# Side-chain replacements in a nanobody against archaeal translation initiation factor 1A

The target, archaeal translation initiation factor 1A: MTEDKSAQQKKAPLPRTAEGEIIRVPLPKKDELMGVVEKLLGNARMYVRCTDGKKRLGRVPGGKRRALYIREGNLVIVKPWEYEEDTKCDIVYKYRKVQVKWLRKNGYLEKLEEEF

The starting nanobody, numbered sequentially along its chain: QVQLVESGGGLVQAGGSLRLSCAASGRTSLIQGMGWFRQAQGKEREFVATIIKSDGSTYYTNSVKGRFTISRDDATNTVYLQMNSLKPEDTAIYYCAAARVVYAGLLERPELYHYWGQGTQVTVSS

Predicted complex (target, then binder):
């Protein structure tokens, strides 16, 4: 008898556009974490508080113009740097508002909201 | 552990003004946003205004824009709501609320606020 992997995916339905198209909600890969942007520092850098409880200096790969669209309070996926993995990361994805609502409803944001 | 205490409610004539205060105490370093909700009798609690700790940005529900102003005194961990040009439909219990995490675009949702005060009554007579 083997456990069915689908039994671990009892999640709320994915959000849809006005046209009825499914809005996908990517999850972090094994080397990635979620985080919330707490402070913009300029020059495509920002502090991100991550789901592992660590605060990292994050940056947006590929130039400063993409960083101009990230705001404080945005939920992001980050990839910690191989060498300084506790303190630095690259920002690799920014969630849309509807995706944040879905993630919170499904319990993915509980570690960000814990009182320590 | 954060405690929020509101003050400044009362009875006022339409067109008048009131200033609400909310003092935060305890582990206030946990707070990333503070704001106000209100609940009229028989209605759900609704968003009024929030101010963000990190950059001082302010957000208001549409019905109060231009009439209400939220502000924060960082030295005392106190948030104020200046309410001008009050209308009878502003009558409600006003609650101070604080969030440990602020998600952009979701400030209007009461379930995203982790600490709540006991509320202060504002009554606007016609």
């Amino acid at each position: 008898m083997t456990e069915d992997k689908s039994a671990q995916q009892k999640k709320a339905p994915l959000p849809r556009t006005a046209e009825g198209e499914i809005i996908r909600v990517p999850l972090p890969k094994k080397d990635e974490l979620m985080g919330v942007v707490e402070k913009l520092l300029g020059n495509a850098r920002m502090y991100v508080r991550c789901t592992d409880g660590k605060k990292r200096l994050g940056r947006v790969p590929g130039g400063k113009r993409r960083a101009l669209y990230i705001r404080e309070g945005n939920l992001v996926i980050v990839k910690p740097w191989e060498y300084e993995e506790d303190t630095k990361c690259d920002i690799v994805y920014k969630y849309r508002k509807v995706q944040v609502k879905w993630l919170r409803k499904n319990g993915y944001l509980e570690k960000l909201e814990e009182e320590f | 552990q954060v405690q929020l205490v509101e003050s400044g409610g009362g009875l006022v004539q339409a067109g008048g003004s009131l200033r609400l205060s909310c003092a935060a105490s305890g582990r206030t370093s946990l707070i990333q946003g503070m704001g106000w909700f209100r609940q009229a009798q028989g209605k759900e609690r609704e968003f009024v205004a929030t101010i963000i700790k990190s950059d001082g940005s302010t957000y208001y529900t549409n019905s109060v824009k231009g009439r209400f102003t939220i502000s924060r005194d960082d030295a005392t961990n106190t948030v104020y709501l200046q309410m001008n040009s009050l209308k009878p439909e502003d009558t409600a219990i006003y609650y101070c609320a604080a969030a440990r995490v602020v998600y952009a675009g979701l400030l209007e949702r009461p379930e995203l606020y982790h600490y709540w005060g006991q509320g202060t009554q504002v009554t606007v007579s016609s």

All structures and binding effects described here were computed, not measured.

1. The first mutant combined G105Y and L106S in CDR3. The Gly105 backbone had hydrogen-bonded to target Lys97, and Leu106 had rested against target Lys97, Val100 and Lys101. With these replacements engineered in, the target was predicted to find the binder a far looser partner than the starting design, which remained the reference. No reliable binding mode emerged. Tyrosine may have crowded the loop, or serine may have left the leucine's surface uncovered.

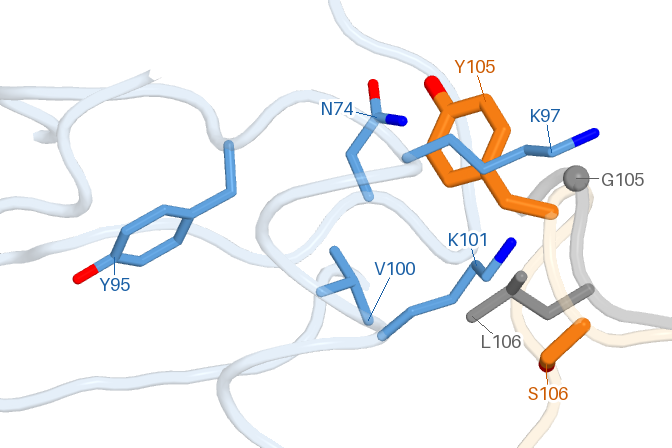
G105Y and L106S overlaid on the reference pose, with old side chains gray, new ones orange, and target residues including Lys97, Val100 and Lys101 blue. The close-ups each come from a single predicted structure, whose polar contacts are dashed; the discussion ignores those that don't recur across predictions.

2. S54H altered a CDR2 serine that hydrogen-bonded to target Glu72, while R100L removed a CDR3 arginine that bonded to the target's Glu113 backbone and formed a salt bridge with Glu115. The pair was expected to lower affinity sharply. The mutant could not be placed with confidence, plausibly because leucine offered that acidic stretch neither a charge nor a side-chain hydrogen bond.

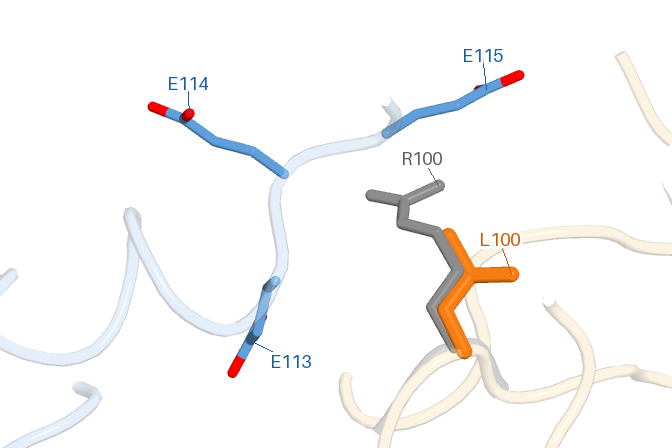
R100L overlaid on the reference pose near target Glu113, Glu114 and Glu115.

3. L106R replaced the leucine lying against target Lys97, Val100 and Lys101, and R109S removed a CDR3 arginine close to the like-charged Lys101. For this pair, the predicted binding verdict was strongly unfavorable. The new contacts were uncertain, but putting arginine between two lysines probably cost more than any repulsion relieved at position 109.

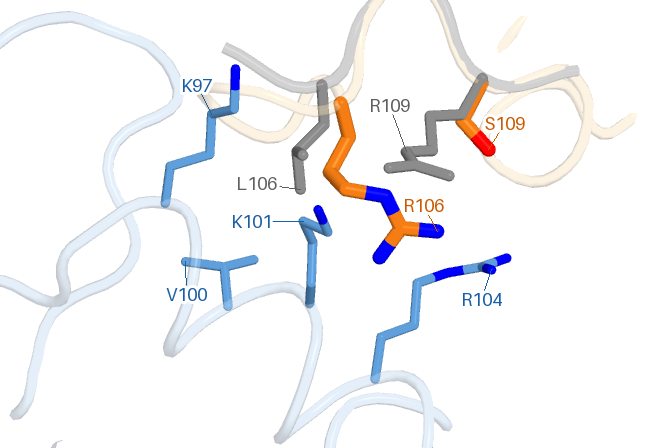
L106R and R109S overlaid on the reference pose near target Lys97, Val100, Lys101 and Arg104.

4. S54N, R100L and L112N came together. Ser54 had bonded to target Glu72, Arg100 had engaged target Glu113 and Glu115, and Leu112 in CDR3 had leaned on target Arg104. In terms of predicted binding, this was a large step backward from the reference. No dependable complex resulted. Sharing R100L with mutant 2 cast suspicion on that replacement, although both mutants also lost Ser54.

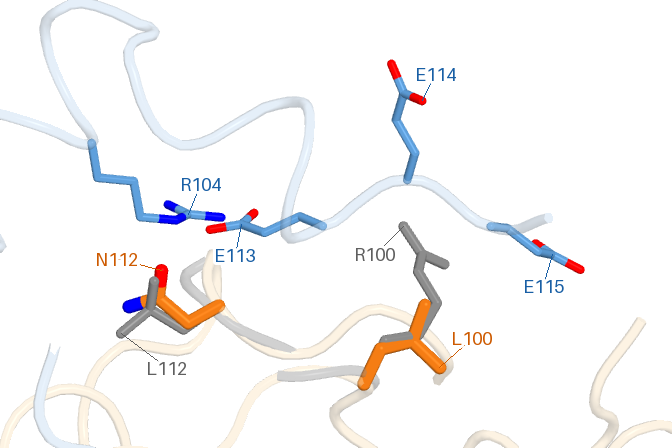
R100L and L112N overlaid on the reference pose near target Arg104, Glu113 and Glu115.

5. D55E lengthened a CDR2 aspartate that touched the like-charged target Glu72, and L112P replaced the leucine against target Arg104. Benchmarked against the reference, the mutant ranked about equally for predicted binding and was not kept. Glu55 still met Glu72 and Pro112 still met Arg104, though binder Arg109 no longer sat near target Lys101. Similar chemistry at both replaced sites probably explained the similar result.

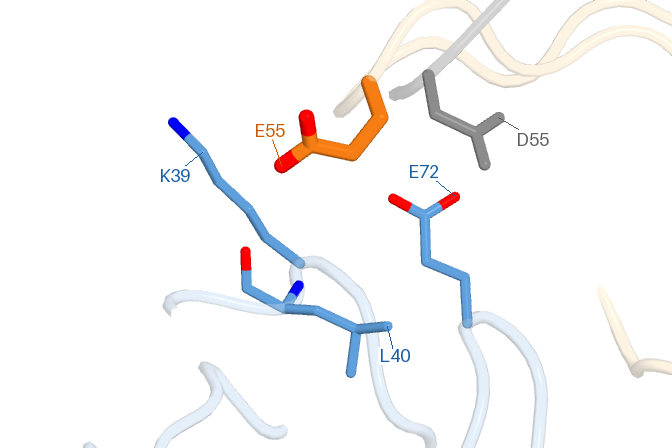
D55E with target Lys39, Leu40 and Glu72.

6. R100N, V101K and H114R changed CDR3 residues gathered around target Glu113. Arg100 and His114 had hydrogen-bonded to it, Arg100 also pairing with target Glu115, while Val101 had touched both it and target Val36. Once these were built in, the target was predicted to hold the binder far more loosely. The binding geometry was unresolved. Losing the salt bridge or placing a charge beside nonpolar Val36 could have been responsible.

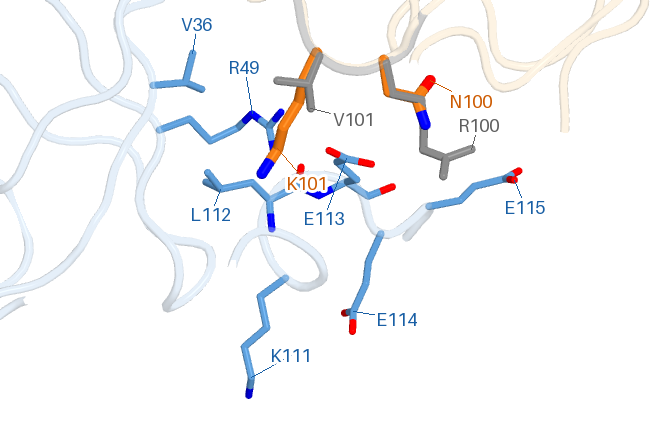
R100N and V101K overlaid on the reference pose near target Val36, Glu113 and Glu115.

7. D55G removed the acidic side chain beside target Glu72, and G105Q added a side chain where only backbone had bonded to target Lys97. Together they were expected to raise affinity, and this mutant became the reference. Gly55 made a backbone-to-backbone hydrogen bond with target Glu38, while Gln105 bonded to the target's Tyr95 backbone and lay against Lys97 and Val100. Binder Ser54 shifted to Glu38 as Ser57 took over its bond to Glu72. Relieved repulsion and new bonds likely outweighed the losses, which included the bond from binder Glu111 to target Arg104.

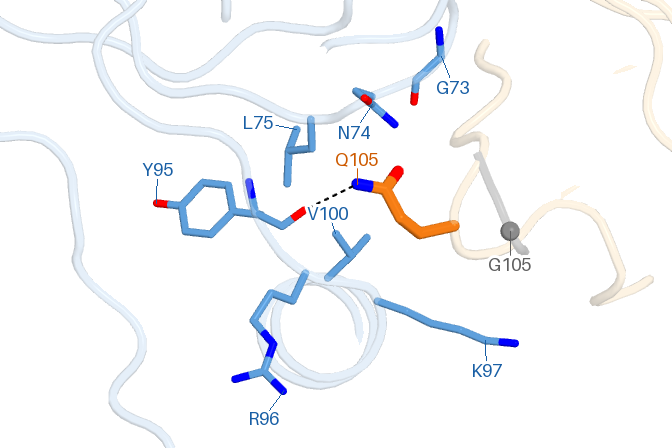
G105Q with target Tyr95, Lys97 and Val100.

8. I52N replaced a CDR2 isoleucine touching target Glu72. Y103N replaced a CDR3 tyrosine that nestled among target Val36, Val100 and Leu109 and hydrogen-bonded to Glu113. The computed binding verdict on the two was heavily unfavorable. No trustworthy arrangement was found; asparagine was probably too small and polar to cover the tyrosine's hydrophobic patch, and losing Ile52 may have added to the cost.

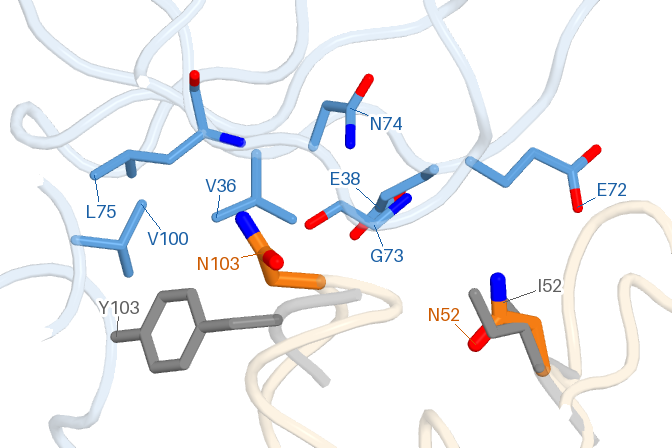
Y103N and I52N overlaid on the reference pose near target Val36, Glu72 and Val100.

9. V101E and L112D introduced acids where Val101 had contacted target Glu113 and Leu112 had contacted target Arg104. For modelled binding, this was a major retreat from the reference. The interface could not be defined. Glu101 may have repelled Glu113, and any attraction between Asp112 and Arg104 apparently did not compensate.

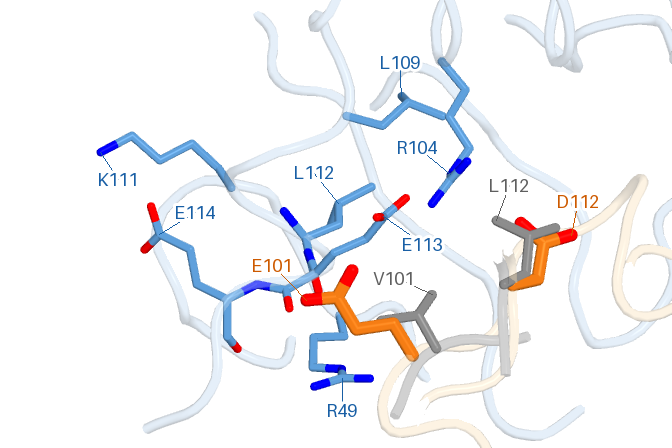
V101E and L112D overlaid on the reference pose near target Arg104 and Glu113.

10. G55D restored aspartate where the glycine backbone had bonded to target Glu38, and Q105R replaced the glutamine engaging target Tyr95, Lys97 and Val100. Compared with the reference, the mutant ranked far lower for predicted binding. Its placement was unreliable, but both replacements plausibly brought like charges together: aspartate near target Glu38 and Glu72, and arginine near Lys97.

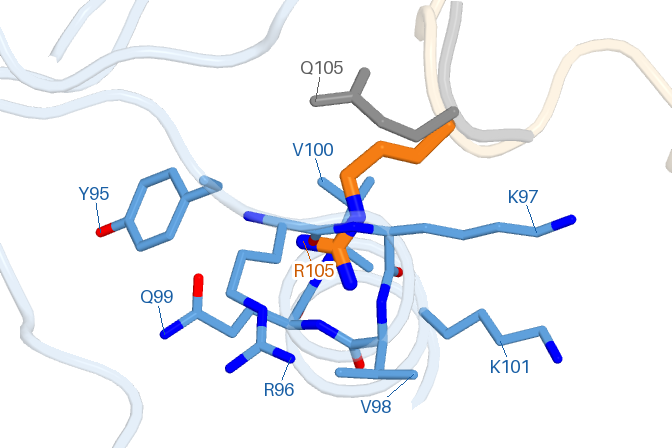
Q105R overlaid on the reference pose near target Tyr95, Arg96, Lys97 and Val100.

11. G55I and G56V enlarged two CDR2 glycines, the first bonded to target Glu38 and the second grazing Glu72. Y115N replaced a CDR3 tyrosine that only brushed target Glu115. With all three installed, the binder was predicted to be a much looser partner. No convincing fit emerged, perhaps because branched side chains could not adopt backbone shapes open to glycine.

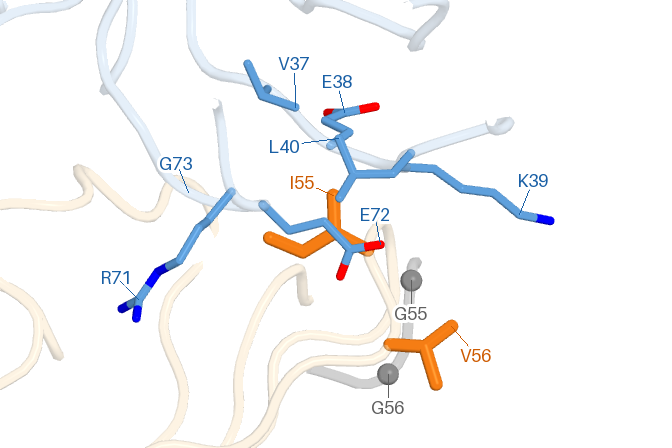
G55I and G56V overlaid on the reference pose near target Glu38 and Glu72.

12. S54Y, Y103G and L106I changed the serine bonded to the target's Glu38 backbone, the tyrosine covering its hydrophobic patch, and the leucine against its Val100, Lys101 and Arg104. These replacements were expected to reduce affinity greatly. The contacts could not be assigned. As in mutant 8, loss of the Tyr103 ring was a likely cause, though it was never tested alone.

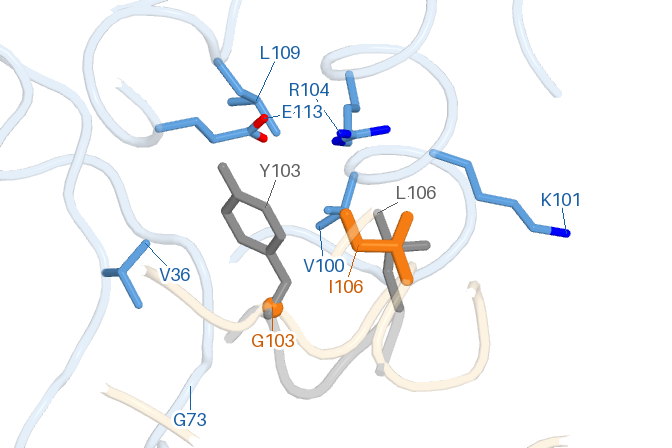
Y103G and L106I overlaid on the reference pose near target Val36, Val100, Arg104 and Leu109.

13. S54D, R109L and L112P replaced the serine at target Glu38, the arginine near target Lys101 and the leucine on target Arg104. Here the predicted binding verdict was favorable, and the mutant became the reference. Asp54 formed a salt bridge with target Lys55 despite lying against like-charged Glu38, which binder Gln32 now also touched. Leu109 made no lasting contact, and Pro112 stayed on Arg104. The salt bridge and reduced positive charge near Lys101 may both have helped.

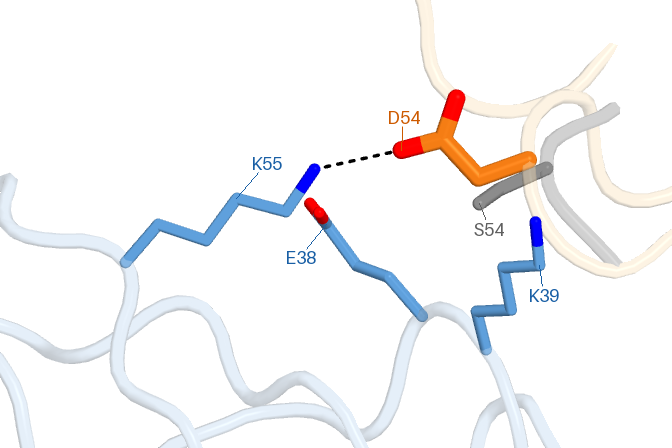
S54D with target Glu38, Lys39 and Lys55.

14. Q105K replaced the glutamine that bonded to target Tyr95 and touched Asn74, Lys97 and Val100, while P112Y replaced the proline on target Arg104. In predicted binding, the mutant fell a long way behind the reference. It had no well-defined position on the target. Like arginine in mutant 10, lysine at 105 may have been repelled by Lys97, although the bulky tyrosine could also have interfered.

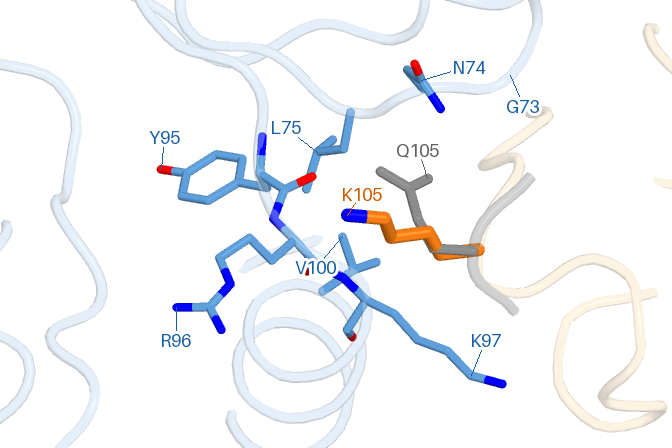
Q105K overlaid on the reference pose near target Asn74, Tyr95, Lys97 and Val100.

15. S57A removed a CDR2 hydroxyl bonded to target Glu72, and L106R replaced the leucine against target Val100, Lys101 and Arg104. Set against the reference, this mutant ranked much lower for computed binding. The modelled complex was too uncertain to read. Echoing mutant 3, arginine probably suited this basic helix poorly, and the missing hydroxyl may have compounded the loss.

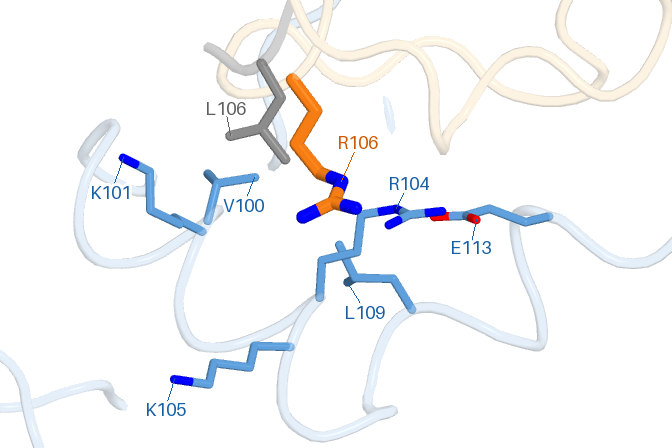
L106R overlaid on the reference pose near target Val100, Lys101 and Arg104.

16. Y59W replaced a CDR2 tyrosine that touched target Arg71 and bonded to the Glu72 backbone. A104M extended a CDR3 alanine whose backbone bonded to that of target Gly73. With both engineered in, the target was predicted to find the binder a tighter partner, and both were kept. Trp59 lay against Glu72, giving up the tyrosine's contacts. Met104 retained the Gly73 bond and reached target Asn74, while binder Gln105 left target Asn74 and Val100, and Ile52 gained contact with target Glu38. The larger side chains may have fitted more snugly, but these exchanges did not clearly explain the gain.

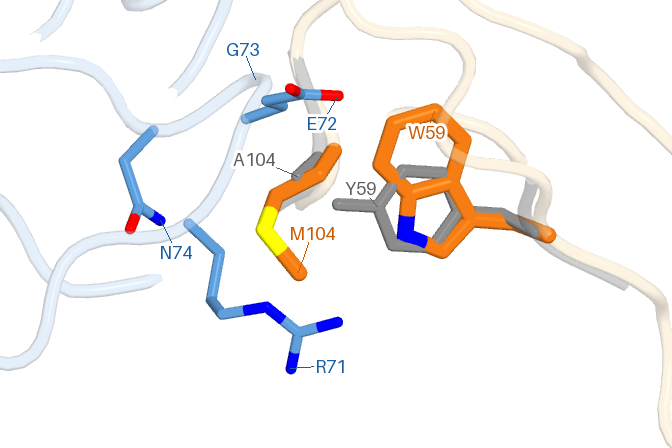
A104M and Y59W with target Arg71, Glu72, Gly73 and Asn74.

Mutant 16 was the best design overall and was predicted to bind far better than the start. It carried S54D, D55G, Y59W, A104M, G105Q, R109L and L112P.

Its sequence: QVQLVESGGGLVQAGGSLRLSCAASGRTSLIQGMGWFRQAQGKEREFVATIIKDGGSTWYTNSVKGRFTISRDDATNTVYLQMNSLKPEDTAIYYCAAARVVYMQLLELPEPYHYWGQGTQVTVSS

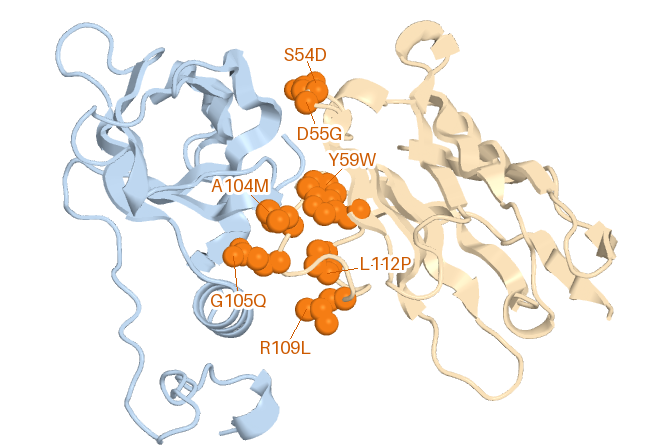
The final complex, with the target pale blue, the binder pale orange and side chains that differ from the start as orange spheres.

Because replacements always came in groups, the preferences at single positions remained inferences. In CDR3, the predictions favored a hydrophobic core of Val101, aromatic Tyr103 and Leu106 over target Val36, Val100 and Leu109. Around it, they favored Arg100 facing the target's acidic Glu113 and Glu115, methionine at 104 along target Gly73 and Asn74, neutral glutamine at 105 bonding to target Tyr95, and proline or leucine at 112 against target Arg104. In CDR2, they favored aspartate at 54 for target Lys55, glycine at 55 for a close backbone approach to target Glu38, and nonpolar Ile52, the Ser57 hydroxyl and the Trp59 ring around target Glu72. They disfavored mutants with positive charge at binder positions 105 or 106, either charge at 101, branched side chains at 55 and 56, or the loss of Arg100 or Tyr103.